The target is a PTS EIIA type-2 domain-containing protein from Bacillales.

Target sequence: MRFLDTSLISLDVEAKDAQEAIRAAGQLLVEIGAAEDSYVEAMLTAFQEQGPYIVVAPHIAIPHAKAESGVHEASVSFVRLKQPVAFGHPENDPVELVFALGSSSSSEHIDLLRRLTTLLNEPTNIEALKAARTPEDIEGLIESSIIEQGE

Starting minibinder sequence: SNFMSIDLLYNLLKAYMIVSDDQEEFDEVVDTFMEDIKKNGYKHPDEHVKALEELKKEHKELIKKRQ

In silico complex, binder last:
Amino acid sequence: MRFLDTSLISLDVEAKDAQEAIRAAGQLLVEIGAAEDSYVEAMLTAFQEQGPYIVVAPHIAIPHAKAESGVHEASVSFVRLKQPVAFGHPENDPVELVFALGSSSSSEHIDLLRRLTTLLNEPTNIEALKAARTPEDIEGLIESSIIEQGE
Amino acid sequence: SNFMSIDLLYNLLKAYMIVSDDQEEFDEVVDTFMEDIKKNGYKHPDEHVKALEELKKEHKELIKKRQ
Repeated sequence: MRFLDTSLISLDVEAKDAQEAIRAAGQLLVEIGAAEDSYVEAMLTAFQEQGPYIVVAPHIAIPHAKAESGVHEASVSFVRLKQPVAFGHPENDPVELVFALGSSSSSEHIDLLRRLTTLLNEPTNIEALKAARTPEDIEGLIESSIIEQGE
Repeated sequence: SNFMSIDLLYNLLKAYMIVSDDQEEFDEVVDTFMEDIKKNGYKHPDEHVKALEELKKEHKELIKKRQ
């Protein structure tokens, strides 16, 4: 499992629209070998067909697709957009924080969702994600959050 | 003794529901989080568990429509 290690983090990413933002986050999964290009295309197709349901909280999107579309390793990437982008959600737009999620089993999906909810349910964590200067700042945040929640 | 927002969890599960074609796998995921809600001392766990049960029903109907 690859949850937000430094190779899965890209900060101040330029994207002109939601499709570019989704592709940027999905491409991080491809670059580490966790997913195939077909998985990125599946995330784009799911967004195009189903709409902005992936915008799950104010300013936060979680693109994902069916695992059969080319996931090899459970992973989550993070992209912070340089300028917030509209995804079309009536209440949660614009999006600044994008987490692409890849899993191939229900147990992997459960593990990723637990980690994401633990991270994102703390307002101070959201502030830290917005303020991070380097991917290593985010790695340190994740280690602190996991230790506190696991204690 | 931790804070957990059920709104985020619910929205994440609903987003997963939309792309899921496998009722058994989706039910397993939802059931796991219903157990987490019961164990972690959420206020009013019965209301949250009921909302997640409704997601399983909604997913079953969604799969039927796709056939």

The structures and effects on binding described here all come from computation, with no experiment behind them.

The first design carried L9H+T32L. In the binder's first helix, L9 lay against target T117, while T32 in the second helix met target I110. The design scored far below the parent sequence, which was retained. Both new side chains kept those partners, but binder contacts with target Y53 and S106 disappeared. A polar histidine may replace leucine poorly, although the contacts do not establish which mutation was responsible.

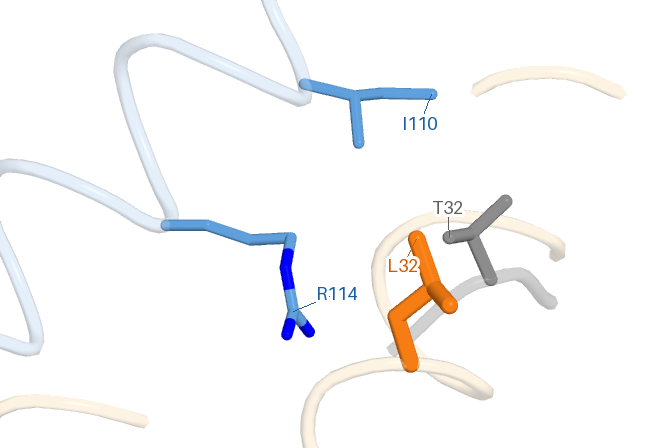
T32L beside target I110 and R114, with the old side chain in gray, the new one in orange and target residues in blue. Throughout, dashed lines are the polar contacts of just the one model drawn; the text counts only contacts that most of the models share.

M4G+Y16W changed an N-terminal loop residue that only grazed target T117 and N121, and a first-helix tyrosine resting on target H109. The modelled interaction was essentially unchanged, and neither mutation was kept. The tryptophan added target H64, while binder V19 lost it, so the larger ring may simply have traded one contact for another.

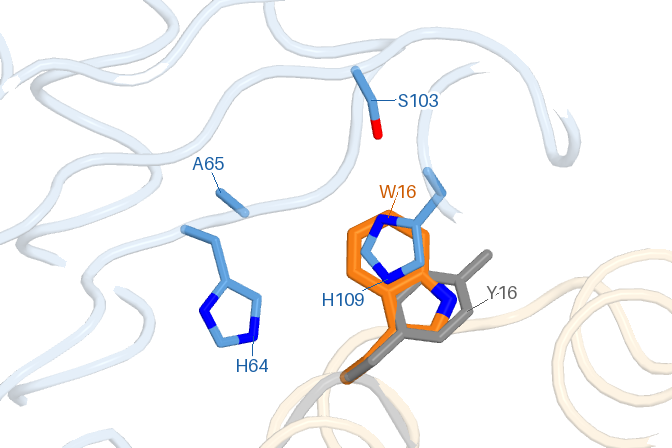
Y16W with target H64, A65, S103 and H109.

Next came A15L+I18W+D21E. Binder A15 touched target Y53 and made a backbone hydrogen bond to H64, I18 lay against target Q50 and Y53, and D21, in the following loop, formed a salt bridge with target K66. Predicted affinity fell sharply, and the mutations were dropped. Yet all those contacts survived, and L15 added target I54, V56 and I62. Crowding by the two bulkier side chains is a possible cause, but the contacts themselves do not explain the loss.

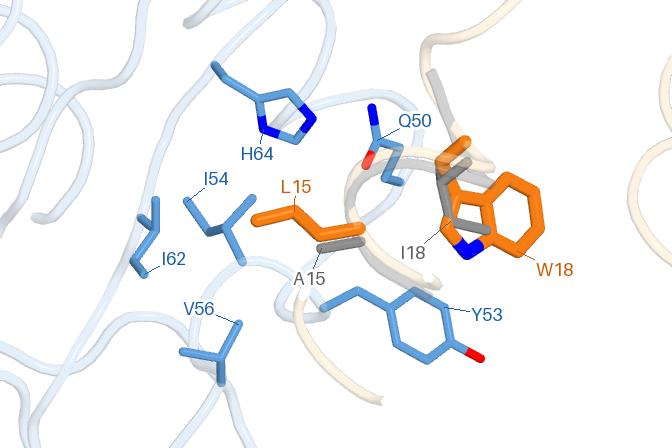
A15L and I18W among target Q50, Y53, I54, V56, I62 and H64.

In A15S+V29A, the alanine beside target Y53 was changed together with a second-helix valine touching target S106 and I110. This design scored below the parent sequence and was set aside. S15 kept the backbone hydrogen bond but lost Y53, and A29 reached only I110. Both mutations plausibly weakened nonpolar packing, one by adding a hydroxyl and the other by removing carbon atoms.

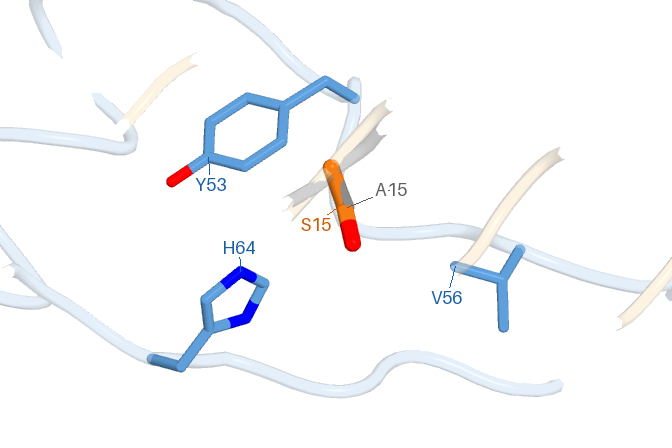
A15S near target Y53, V56 and H64.

N2Q+L8T+R66Y involved two binder residues without stable target contacts, N2 and R66, and the first-helix L8, which nestled against target V56, T117 and L120. The modelled interaction became much weaker, so the parent sequence stood. T8 merely brushed target V56 and A57, and the other two positions stayed out of contact. The likeliest cause was that short, polar threonine could not cover the largely hydrophobic patch that leucine had occupied.

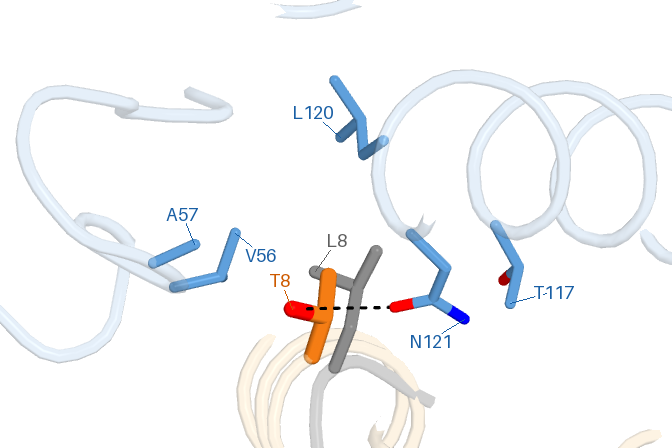
L8T with target V56, A57, T117, L120 and N121.

The design N11T+I18V+T32F altered an asparagine hydrogen-bonded to the backbone of target V56, along with the residues facing target Q50 and Y53 (I18) and I110 (T32). It scored about level with the parent sequence and was not adopted. T11 still touched V56 without the hydrogen bond, V18 kept both partners, and F32 extended to target R114. Gains and losses may have cancelled. The tolerance of phenylalanine at position 32 also suggested that L9H, more than T32L, had harmed the first design.

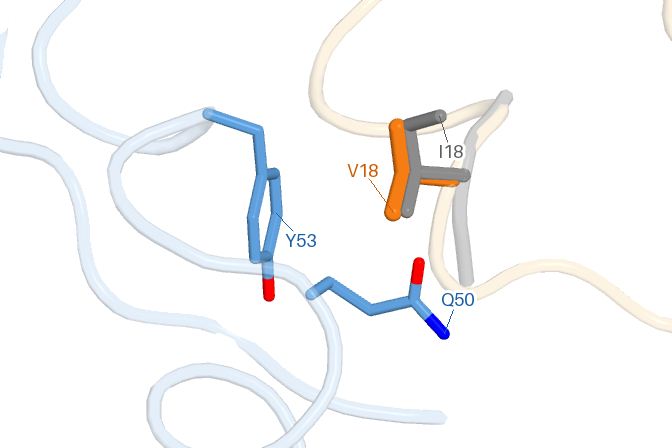
I18V beside target Q50 and Y53.

L8I+D21N+R66I changed the leucine on target V56, T117 and L120, the aspartate paired with target K66, and the binder's noncontacting R66. The combination was expected to reduce affinity and was discarded. I8 touched target A57 and L120 but lost V56 and T117, while neutral N21 stayed beside K66 without a salt bridge. Either loss could have mattered. Isoleucine, like threonine, branches next to the backbone, a shape that appeared to fit position 8 less well than leucine's.

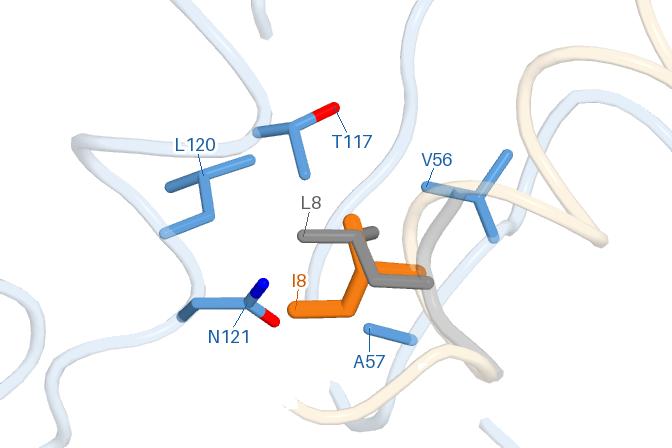
L8I with target V56, A57, T117, L120 and N121.

With N2S+L9D+L13I, the binder residues replaced were the noncontacting N2, L9 against target T117, and L13 at the fringe of target L113. The modelled interaction weakened, and the parent sequence remained. D9 still met T117, but I13 had no lasting partner, and binder F33 lost target I110 and L113. Changes at positions 9 and 13 may have disturbed how the two helices sat together, and a second polar replacement of L9 had now accompanied a decline.

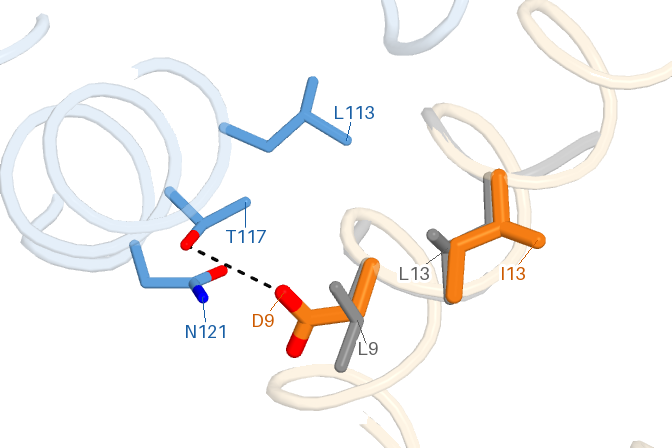
L9D and L13I near target L113, T117 and N121.

N2H+F3R was confined to the N-terminal loop, where N2 had no regular partner and F3 only skimmed target N121 and E122. Predicted affinity hardly moved, and the pair was not retained. Neither new residue engaged the target consistently, which suggested that these side chains contributed little.

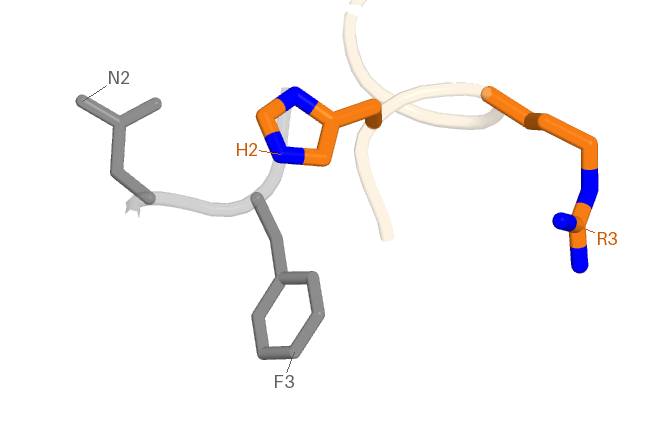
F3R and N2H, with the old binder laid onto the new pose and no target residue close enough to draw.

L12R+A15S+Y16F lay entirely in the first helix. Binder L12 sat among target V56, I62 and L113, with A15 by target Y53 and Y16 by H109. The design scored far below the parent sequence and was rejected. No reliable bound arrangement emerged, so its contacts could not be read. Placing a charged arginine in a hydrophobic pocket was the most plausible cause, though it was not tested alone.

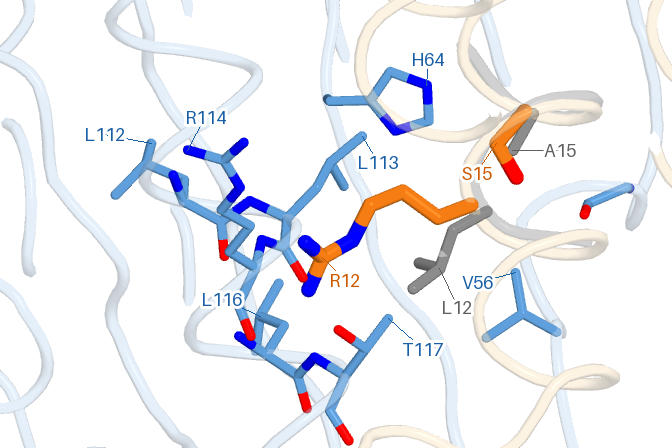
L12R and A15S, with the variant laid onto the earlier design's pose near target Y53, V56, H64, L113, L116 and T117.

Y16A+V19E+D36N replaced the ring on target H109, a valine against target H64 and A65, and a second-helix aspartate salt-bridged to target R114. A large drop in affinity was predicted, and none of these mutations went forward. A16 made only glancing contacts, E19 kept H64 but lost A65, and N36 scarcely reached R114. Lost aromatic packing, a new charge at a nonpolar contact and a broken ion pair could each have contributed.

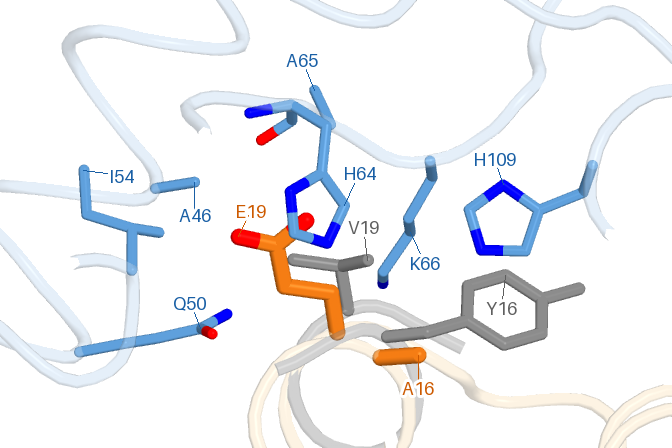
V19E and Y16A near target Q50, I54, H64, A65, K66 and H109.

In F3V+E25D, both original residues were marginal, F3 near target N121 and E122, and the second-helix E25 near target S106. The score was comparable to that of the parent sequence, which was kept. V3 made no persistent contact, whereas D25 hydrogen-bonded to the backbone of S106. Such a bond may gain little when it replaces bonds to water.

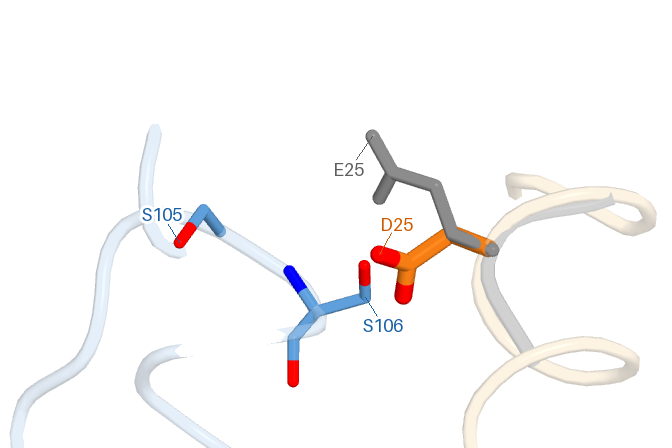
E25D beside target S105 and S106.

L12M+T32S changed the leucine among target V56, I62 and L113 and the threonine on target I110. This design scored above the parent sequence and took its place. M12 preserved leucine's contacts and also reached target L116 and T117, while S32 still touched I110. In the N-terminal loop, binder M4 settled against target R114 and T117, and the backbone hydrogen bond of S5 moved from target N121 to T117. Flexible, unbranched methionine probably filled the pocket more completely, although a contribution from T32S could not be excluded.

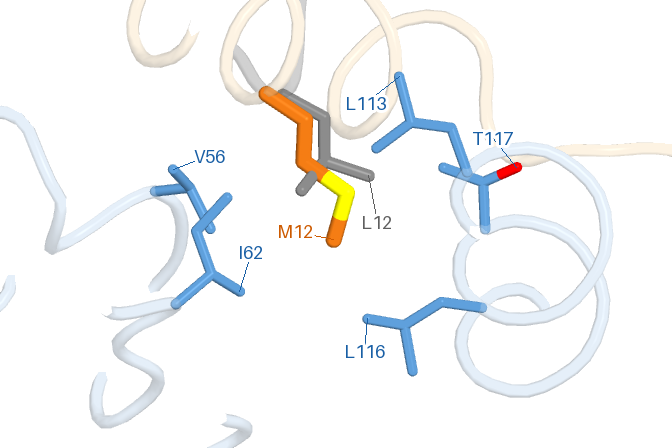
L12M among target V56, I62, L113, L116 and T117.

On this new parent sequence, M12I+I18L altered the methionine in that pocket and the isoleucine against target Q50 and Y53. The modelled interaction got weaker, so M12 and I18 were retained. L18 kept the same partners, but I12 no longer reached target L116 or T117, and binder M4 lost its contacts. This was consistent with position 12 benefiting from reach as well as hydrophobicity.

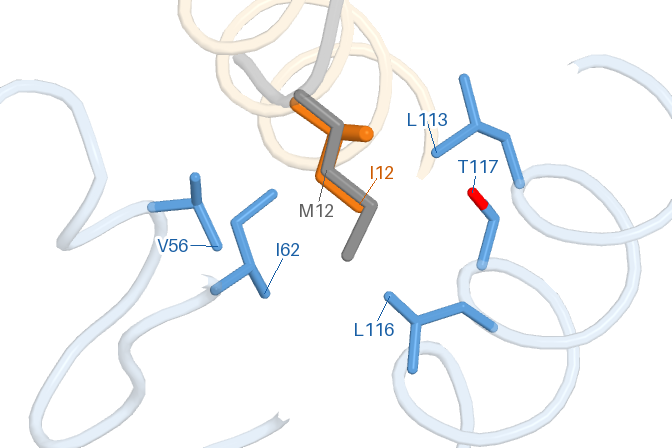
M12I with target V56, I62, L113, L116 and T117.

M4G+I18L paired the same position 18 mutation with removal of the side chain now resting on target R114 and T117. It scored below the parent sequence and was not kept. G4 lost contact with the target, and the backbone hydrogen bonds from binder F3 to target N121 and from S5 to T117 vanished. M4G had been tolerated earlier, perhaps because the loop was then less engaged. However, I18L occurred in both this design and the preceding one, so it could also have carried a cost.

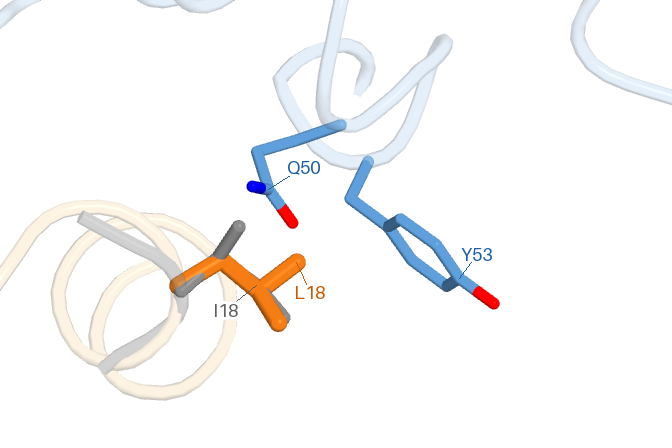
I18L beside target Q50 and Y53.

A15S+Y16F+M17A changed the residues facing target Y53 and H64 (A15) and H109 (Y16), plus a first-helix methionine with no sustained target contact. Lower affinity was predicted, and the parent sequence stayed. S15 and F16 kept the original partners, while the N-terminal loop lost some contacts, leaving no clear local explanation. Every design containing A15S had scored lower, which cast suspicion on serine there without isolating its effect.

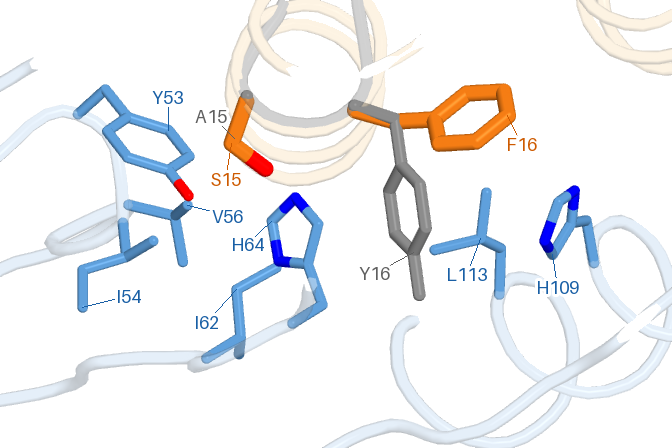
A15S and Y16F near target Y53, V56, I62, H64, H109 and L113.

In F3M+Y16F+D36E, the original F3 made a backbone hydrogen bond to target N121, Y16 rested on target H109, and D36 paired with target R114. The mutations were expected to enhance affinity, and all were carried forward. M3 kept the backbone bond. F16 now touched target H64, L101 and L113 as well as H109, E36 lay along R114 while maintaining the salt bridge, and binder E25 gained a hydrogen bond to H109. Without its hydroxyl, the ring may have settled into more hydrophobic surroundings, and glutamate's extra methylene may have improved packing. Y16F had not made these contacts in the preceding design, so the gain belonged to the combination.

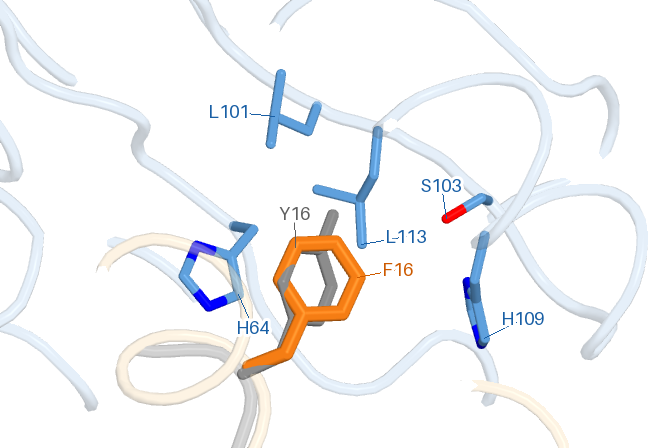
Y16F among target H64, L101, S103, H109 and L113.

This design, carrying F3M+L12M+Y16F+T32S+D36E, was the best overall and scored far above the starting sequence, with a confidently predicted interface.

Final sequence: SNMMSIDLLYNMLKAFMIVSDDQEEFDEVVDSFMEEIKKNGYKHPDEHVKALEELKKEHKELIKKRQ

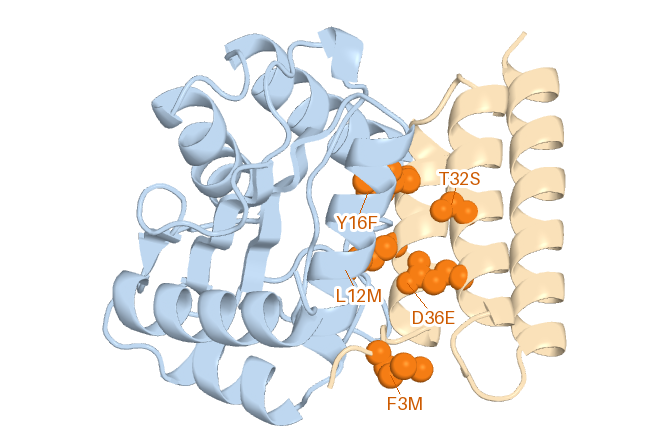
The final complex, with the target in pale blue, the binder in pale orange and side chains that differ from the start as orange spheres.

For this target, the predictions favored a hydrophobic face on the binder's first helix: leucine at position 8 against target V56, T117 and L120, leucine at 9 against T117, methionine at 12 extending from V56 and I62 to L116, a small alanine at 15, and phenylalanine at 16 among H64, L101, H109 and L113. The best design supported this face with M4 on target R114 and T117, I18 and V19 by target Y53, and V29 and F33 over target I110. It placed acidic side chains at positions 21 and 36, opposite target K66 and R114, while positions 2, 3 and 32 appeared more permissive. Although the mutations were always tested in combination, the predictions argued against polar or charged residues at positions 8, 9, 12 and 19, branching next to the backbone at 8 and 12, serine or leucine at 15, and loss of the ring at 16 or of either salt bridge.